The target is an EspG family protein of the ESAT-6 secretion system from Pseudonocardia, and the sequence shown may be only one domain of it.

Target sequence: MGANDAGIRAAVDATVDAGTVYFEMRIESEPAGVARFHSQGVCDFTRRRATSRTVTDVPADVPDVFQIADGGVVYSQEDGDQWHVLDVGGWGGASLLSVLGWLYGVEDARAGDAGEHVVTMSARRVLEACPAPLRDELRTAFDQAGHLDAVATGWVGTDAANRITECRLELPGSVNGLFGSVDVGSRVTLVLSDFGEPACISLPDAGPAEPIGEYVQRILRQAEEGE

The starting design is a minibinder of 82 residues.

Starting binder sequence: MEDNEDTIIFYIKDEDGKYFRFLITKDGDFYILEAEYDEELEEKAREVISALQNAKYLGFSFKIIKNFLKVLSEELENFEII

Predicted starting complex, target first:
Amino acid sequence: MGANDAGIRAAVDATVDAGTVYFEMRIESEPAGVARFHSQGVCDFTRRRATSRTVTDVPADVPDVFQIADGGVVYSQEDGDQWHVLDVGGWGGASLLSVLGWLYGVEDARAGDAGEHVVTMSARRVLEACPAPLRDELRTAFDQAGHLDAVATGWVGTDAANRITECRLELPGSVNGLFGSVDVGSRVTLVLSDFGEPACISLPDAGPAEPIGEYVQRILRQAEEGE
Amino acid sequence: MEDNEDTIIFYIKDEDGKYFRFLITKDGDFYILEAEYDEELEEKAREVISALQNAKYLGFSFKIIKNFLKVLSEELENFEII
């Protein structure tokens, strides 16, 4: 199904070509679990900026996480603390880009009843087929998620302009250890709207913010070398 | 629950004293260090670990992951996160 595969990658490109998008993302555990999350925000593909708010729906009383992405740099603020900086793909690597990026990895696509597509994807294909400027960011995000060798299934819907409006992914995962492994997974639902609406995403103030990303990576590297 | 700048080590225990012991590293890697469990405890451990992996995927910082574990521990019935 090469034509359907190329069509979905073209839909990702058309989505990016819209310039800006509002997104809503929901992530649920597999098996059904003790936590449920949602995220919402705006992405400006032209300036490579995004902003988001992530809420823990279950359990209650977990602080919201606010993030601003500027290229490969992520600023994060939690529970009213100072903004801190993470380098690309650290703990703040999950993003709209990583979810949409899965669709570059489509290996099989079949039309559904309402014009949507049911898709099978591989991370290996994502890294082969994605635009070169995105490859390092996607590799880092997939590495941090443990998805570099993963295969995923999903569902994708588009609008009349061939832009992605809804995407659902079933993502595998596992934890390995001395006493075996535990298989886990996630169901991610992404809804996109407000394509091309003006967006102004400002970087956080430069007050006594703690630039954590590069600093943390340097500290961890120094600790490993000192061992 | 034992933590420091680079790691979190914690248990999920049931009322019978069965348990999993986990390690979370600052890079976001998850490891099973020890376990003595039945099917019910294994299922709860899967739920907790999946939630943590989702939080990591959503970009929760290591600090927030520590807080998340504390909140989860207060919400669980018949199980403790220590």
């Amino acid at each position: 199904m090469g034509a359907n595969d190329a069509g979905i990658r073209a839909a990702v490109d058309a989505t990016v070509d819209a310039g800006t998008v509002y997104f809503e993302m929901r992530i649920e555990s597999e098996p059904a679990g003790v936590a449920r999350f949602h995220s919402q925000g705006v992405c400006d593909f032209t300036r490579r900026r995004a902003t988001s708010r992530t809420v823990t729906d279950v359990p209650a009383d977990v602080p919201d996480v606010f993030q601003i992405a500027d290229g490969g740099v992520v600023y994060s603020q939690e529970d009213g603390d100072q903004w801190h900086v993470l380098d690309v793909g650290g703990w703040g690597g999950a993003s709209l880009l990583s979810v949409l990026g899965w669709l570059y990895g489509v290996e099989d696509a079949r039309a559904g009843d309402a014009g949507e597509h049911v898709v099978t994807m591989s991370a290996r294909r994502v890294l082969e087929a994605c635009p070169a400027p995105l490859r390092d960011e996607l590799r880092t995000a997939f590495d941090q998620a443990g998805h570099l060798d993963a295969v995923a299934t999903g569902w994708v819907g588009t609008d009349a302009a061939n832009r992605i409006t809804e995407c659902r992914l079933e993502l595998p995962g596992s934890v390995n250890g001395l006493f075996g492994s535990v298989d886990v997974g996630s169901r991610v639902t992404l809804v996109l709207s407000d394509f091309g609406e003006p967006a102004c995403i400002s970087l956080p103030d430069a007050g006594p913010a703690e630039p954590i990303g590069e600093y943390v990576q340097r500290i961890l590297r120094q600790a490993e070398e000192g061992e | 629950m034992e933590d420091n700048e680079d790691t979190i080590i914690f248990y999920i225990k049931d009322e019978d004293g069965k348990y999993f012991r986990f390690l979370i590293t600052k890079d976001g890697d998850f490891y099973i260090l020890e376990a003595e469990y039945d099917e019910e405890l294994e299922e709860k451990a899967r739920e907790v670990i999946s939630a943590l992996q989702n939080a990591k995927y959503l970009g929760f910082s290591f600090k927030i992951i520590k807080n998340f574990l504390k909140v989860l521990s207060e919400e669980l019935e018949n199980f403790e996160i220590i």

Structures and outcomes alike are computed here; nothing has been measured. Each trial alters the current lead, the best design so far, and a change is carried forward only if it is predicted to bind better.

In the starting model, three parts of the binder meet the target. Helix 1 lies over target strands: binder Asn54, Ala55 and Leu58 reach target Phe37, while Ile49 and Ser50 reach Val184. Helix 2 covers a nonpolar patch, where binder Phe68, Val71 and Leu72 sit against target Pro59. Strand 3 runs beside the target segment from Val175 to Val182, with binder Phe30 and Ile32 facing it. Phe60, in the loop between the helices, rests on target Phe37, Thr54 and Val65.

## Trial 1: N54S

It is through N54S that the binder is modified, and its predicted affinity for the target rises. The mutation is carried forward. Position 54 lies in helix 1, where Asn54 packs against target Ile27 and Phe37 and hydrogen-bonds to Ser29 and Ser186. Ser54 keeps Phe37 and the bond to Ser186, but touches Ser29 only by packing. The smaller side chain perhaps fits this surface better, though the whole pose also shifts, which blurs the comparison.

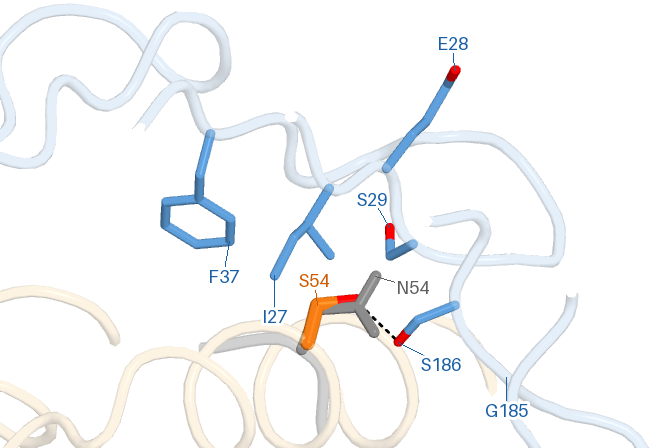
Close-up of N54S, with the old side chain in gray, the new one in orange and target residues, among them Ser29, Phe37 and Ser186, in blue. Only one of the repeated predictions is pictured each time, with dashes for its possible hydrogen bonds; a bond that most other predictions lack is treated as absent in the text.

## Trial 2: I9K and I32S

Upon I9K and I32S, the complex with the target is predicted to form less readily, and the current lead stays as it was. Position 9, in strand 1, has no lasting target contact with either residue. Ile32, in strand 3, packs on target Val175, Leu178 and Phe179 and pairs backbone to backbone with Asn176. Ser32 loses all of this and only grazes Ala145. Serine is probably too small and polar to replace isoleucine's nonpolar packing, but the mutations came together, so I9K may share the blame.

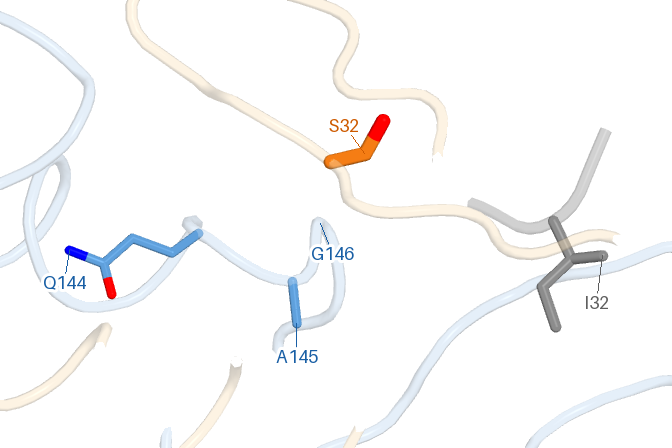
Close-up of I32S, with the old binder laid onto the new pose, near target Gln144, Ala145 and Gly146.

## Trial 3: I64Q and N67K

If I64Q and N67K are introduced, the predicted verdict for binding is improvement, and both become part of the current lead. The two positions are in helix 2. Ile64 packs on target Val65, Glu78 and His84; Gln64 keeps the first two and adds a hydrogen bond to Ser76. Asn67 hydrogen-bonds to target Glu78, whereas Lys67 packs on it and forms a salt bridge. Gln64 may suit this polar edge better than isoleucine did, but the trial does not separate its effect from that of Lys67.

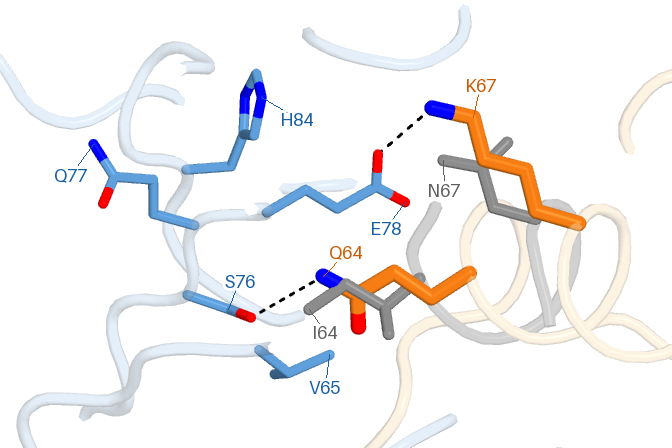
Close-up of I64Q and N67K, with target Val65, Ser76, Gln77, Glu78 and His84.

## Trial 4: Y37P and K66Y

It is through Y37P and K66Y that the binder is modified, and its predicted affinity for the target falls. Neither mutation is kept. Position 37 is in a loop and makes no lasting target contact before or after. Lys66, in helix 2, is also free of the target, while Tyr66 packs on Val216. A gained contact does not explain a loss. Proline's rigidity may disturb the loop, but that is only an inference.

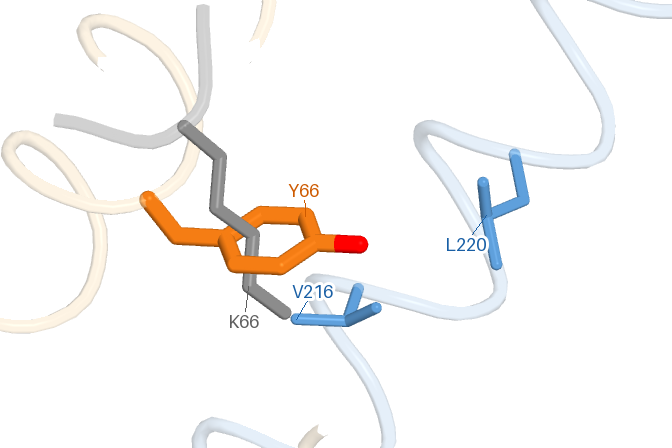
Close-up of K66Y, with target Val216 and Leu220.

## Trial 5: A51V and F60L

Upon A51V and F60L, the complex with the target is predicted to form much less readily, and the current lead is unchanged. Ala51, in helix 1, lightly touches target Ser29, Val34, Ala35 and Phe37. Phe60, in the loop between the helices, packs on Phe37 and Val65. The variant's placement cannot be predicted with confidence, so there are no new contacts to compare. Valine's extra bulk or the loss of an aromatic ring could be responsible, and the trial cannot say which.

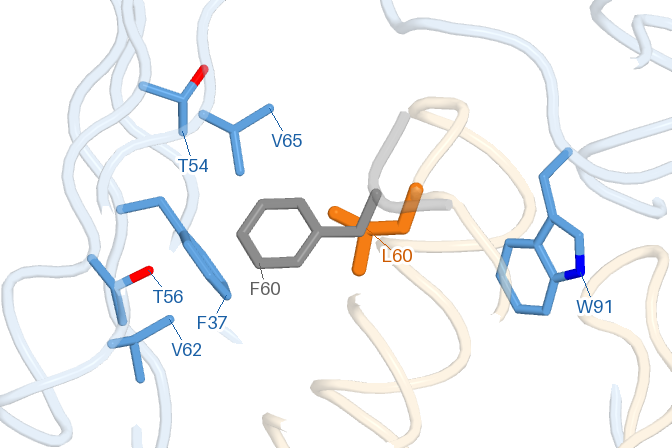
Close-up of F60L, with the variant laid onto the earlier design's pose, near target Phe37, Thr54, Val65 and Trp91.

## Trial 6: T25S and E42F

If T25S and E42F are introduced, the predicted verdict for binding is no change, and the current lead stands. Thr25, in strand 2, only brushes target Trp91, and Ser25 has no lasting contact. Glu42, in helix 1, is free of the target, while Phe42 packs on Val182. Elsewhere, binder Phe30 loses its packing on Trp91 and its backbone pairing with Asn176. The new nonpolar contact may simply be offset by these losses.

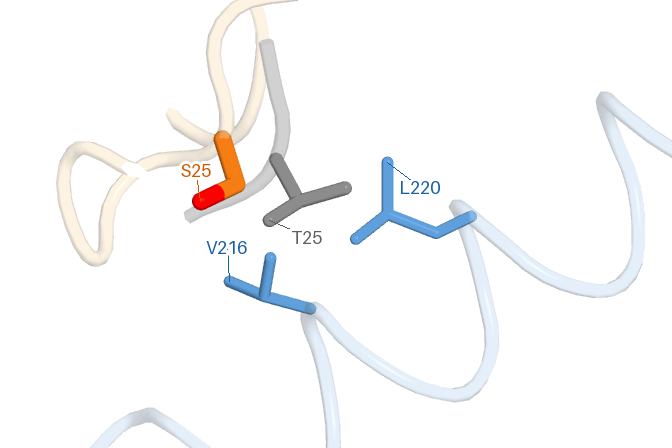
Close-up of T25S, with target Val216 and Leu220.

## Trial 7: F20M and K67T

It is through F20M and K67T that the binder is modified, and its predicted affinity for the target holds steady. The mutations are not carried forward. Phe20, in strand 2, has no lasting contact, and Met20 makes only a faint one with target Leu178. In helix 2, Lys67 packs on Glu78 and forms a salt bridge with it; Thr67 packs on Pro63 instead. The salt bridge thus seems dispensable, unless F20M masks its loss.

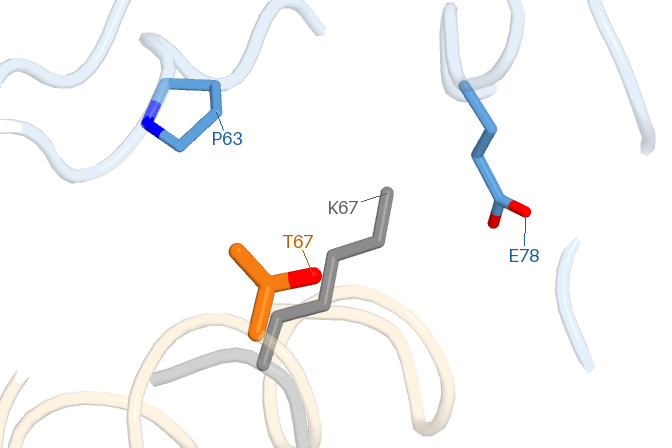
Close-up of K67T, with target Pro63 and Glu78.

## Trial 8: F68G

Upon F68G, the complex with the target is predicted to form much less readily, and the current lead keeps its phenylalanine. Phe68, in helix 2, packs on target Phe37, Pro59 and Val62. With Gly68, the model no longer settles on a trustworthy placement. Glycine has no side chain with which to cover this nonpolar patch, which is the likely reason.

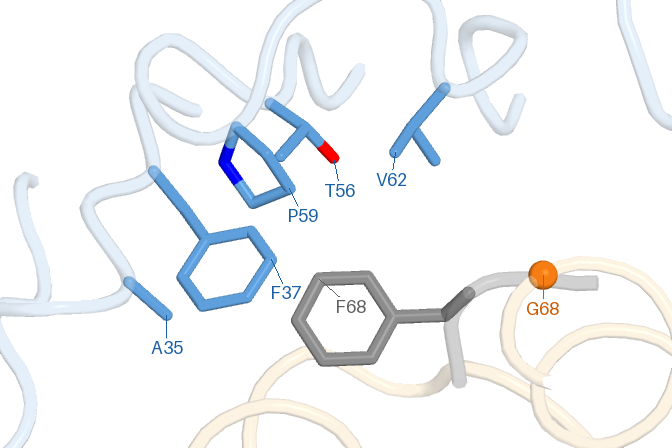
Close-up of F68G, with the variant laid onto the earlier design's pose, near target Ala35, Phe37, Pro59 and Val62.

## Trial 9: S54A

If S54A is introduced, the predicted verdict for binding is no change, so Ser54 remains in the current lead. This position, in helix 1, packs on target Ser29 and Phe37 and hydrogen-bonds to Ser186. Ala54 keeps only the packing on Phe37. Small size therefore appears to matter more here than the hydrogen bond.

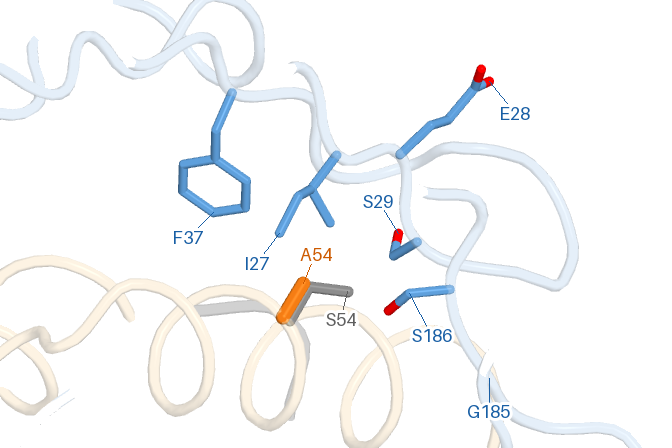
Close-up of S54A, with target Ile27, Ser29, Phe37 and Ser186.

## Trial 10: Q53S and L58E

It is through Q53S and L58E that the binder is modified, and its predicted affinity for the target falls. The current lead is retained. Both positions are in helix 1. Gln53 packs on target Ser174 and its side chain hydrogen-bonds to that residue's backbone; Ser53 scarcely reaches Gly173 and Ser174. Leu58 packs on Ile27, Phe37 and Thr54, and Glu58 still does, with an added hydrogen bond to Thr54. Placing a charge beside Ile27 and Phe37 is probably costly, but Q53S may contribute.

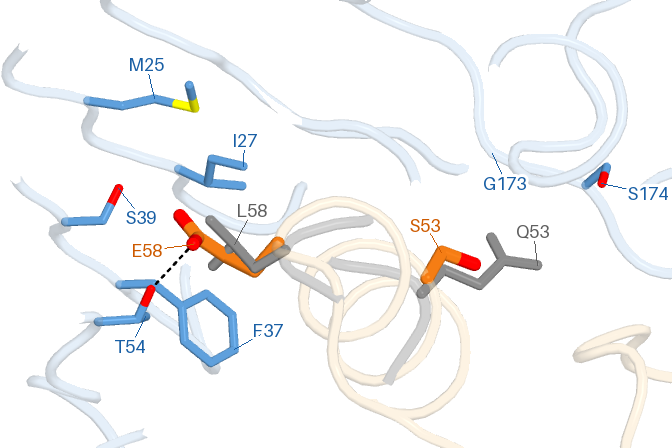
Close-up of Q53S and L58E, with target Ile27, Phe37, Thr54, Gly173 and Ser174.

## Trial 11: E47M

Upon E47M, the complex with the target is predicted to form less readily, and Glu47 stays. Position 47 is in helix 1, and both glutamate and methionine pack on target Ala32 and Val34. Farther away, binder Ile24 and Phe30 lose their packing on Trp91, and Phe30 loses its backbone pairing with Asn176. The contacts at position 47 itself do not explain the result.

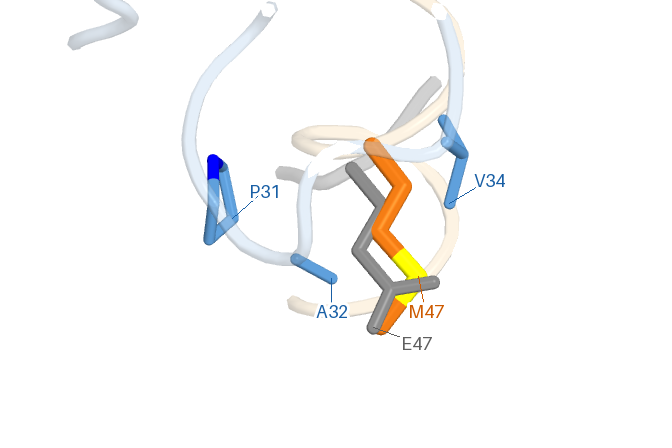
Close-up of E47M, with target Pro31, Ala32 and Val34.

## Trial 12: I49L and F68L

If I49L and F68L are introduced, the predicted verdict for binding is improvement, and both enter the current lead. Ile49, in helix 1, packs on target Val175; Leu49 packs on Val175 and also Val182. Phe68, in helix 2, packs on Phe37, Pro59 and Val62, and Leu68 keeps the first two. Leucine is nonpolar and so plausibly suits both places, but the gain belongs to the pair and cannot be assigned to either mutation.

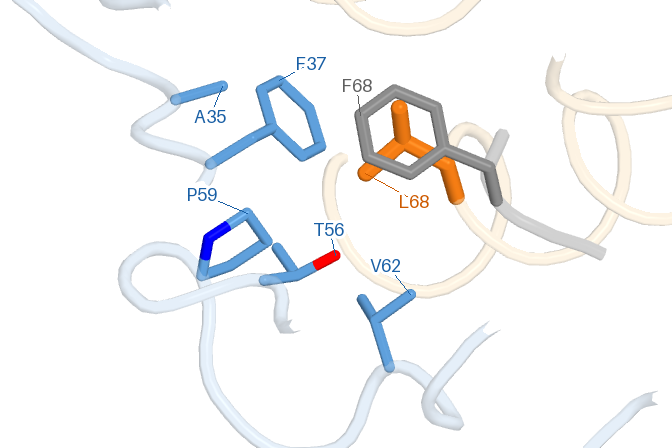
Close-up of F68L, with target Ala35, Phe37, Pro59 and Val62.

## Trial 13: F62L and K66Y

It is through F62L and K66Y that the binder is modified, and its predicted affinity for the target holds steady. The current lead is not replaced. Neither Phe62 nor Lys66, both in helix 2, has a lasting target contact. Leu62 packs on Ile212 and Val216, and Tyr66 on Ile219, Leu220 and Ala223, while binder Lys67 loses its packing on Glu78. The contacts do not show why so much added packing brings no benefit.

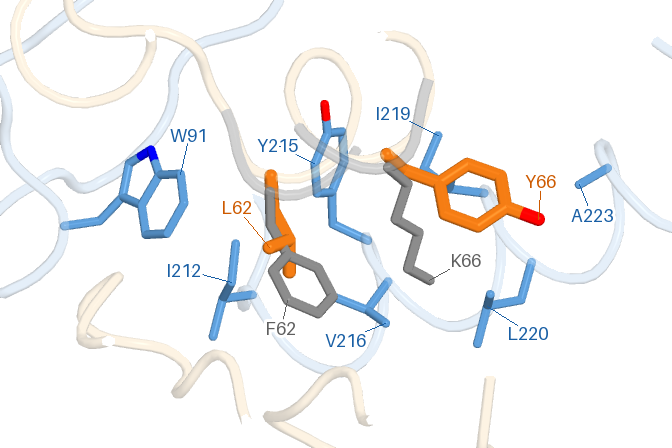
Close-up of F62L and K66Y, with target Ile212, Val216, Ile219, Leu220 and Ala223.

## Trial 14: I32L and Q53L

Upon I32L and Q53L, the complex with the target is predicted to form less readily, and neither mutation is kept. In strand 3, Ile32 packs on target Val175, Asn176, Gly180 and Ser181; Leu32 keeps the backbone pairing with Asn176 but packs only on Gly180. In helix 1, the side chain of Gln53 hydrogen-bonds to Ser186 and to the backbone of Pro172 and Gly185, and packs on Val184. Leu53 retains only Val184. The reduced packing at position 32 may be to blame, though the two changes are not separated.

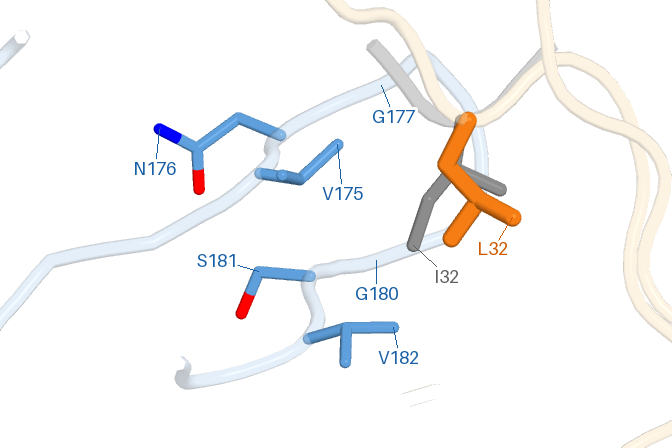
Close-up of I32L, with target Val175, Asn176, Gly180 and Ser181.

## Trial 15: A55E

If A55E is introduced, the predicted verdict for binding is severe impairment, and Ala55 stays in the current lead. Ala55 is in helix 1 and packs on target Phe37. With Glu55, no placement is predicted reliably. A larger, charged side chain probably does not suit a position beside an aromatic ring that alanine fits.

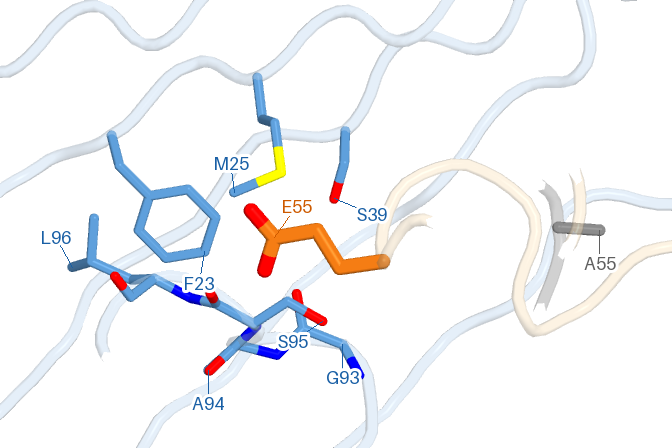
Close-up of A55E, with the variant laid onto the earlier design's pose, near target Met25, Ser39, Ala94 and Ser95.

## Trial 16: Q53T

It is through Q53T that the binder is modified, and its predicted affinity for the target holds steady. Gln53 is kept. In helix 1, Thr53 still packs on target Val184 but loses glutamine's hydrogen bonds to Ser186 and to the backbone of Pro172 and Gly185. Elsewhere, the side chain of binder Arg46 gains a hydrogen bond to the backbone of Asp183, and Glu47 packs on Pro31. These gains may compensate for the loss.

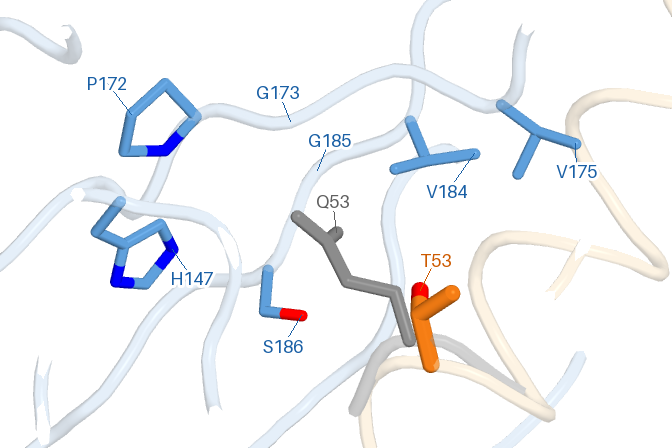
Close-up of Q53T, with target Pro172, Val184, Gly185 and Ser186.

## The overall best

The overall best is the design from trial 12, which carries N54S, I64Q, N67K, I49L and F68L. It is predicted to bind far better than the starting design.

Final binder sequence: MEDNEDTIIFYIKDEDGKYFRFLITKDGDFYILEAEYDEELEEKAREVLSALQSAKYLGFSFKQIKKLLKVLSEELENFEII

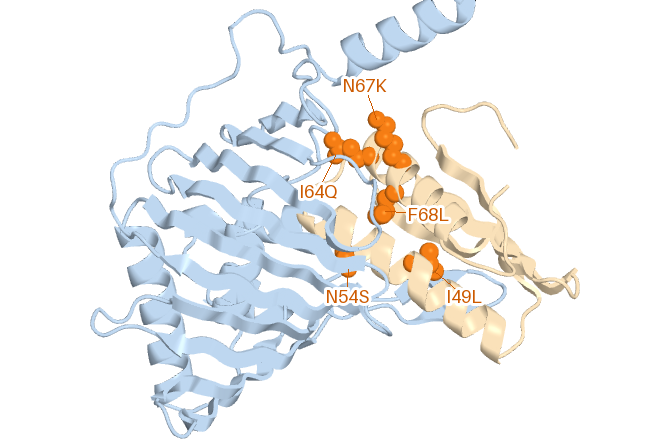
The whole final complex, with the target in pale blue, the binder in pale orange and the side chains that differ from the start as orange spheres.

## What this target wants from a binder

The predictions favor a helix 1 that sits close to target Phe37. Position 54 does well with a small residue, serine or alanine, and position 55 should stay alanine, since glutamate there is strongly disfavored. Leucine at 58 appears preferable to a charge, although glutamate was tried only alongside Q53S. Position 49 accepts leucine near Val175 and Val182. Position 53 is more forgiving, as threonine changes nothing. Glu47 is best left alone, for reasons the contacts do not reveal.

Around target Pro59, helix 2 needs a nonpolar side chain at position 68: glycine is strongly disfavored, while leucine belongs to an improved pair. Val71 and Leu72 also cover this patch but were never varied. Near Ser76 and Glu78, polar residues at 64 and 67 are favored as a pair, though the salt bridge from Lys67 looks optional.

In strand 3, isoleucine at 32 looks worth keeping, since both serine and leucine appear in weakened pairs. Phe60 and Ala51 also deserve caution, because changing them together is severely harmful in the models. Finally, extra contacts are no guarantee of gain: new packing from positions 42, 62 and 66 brings no predicted improvement.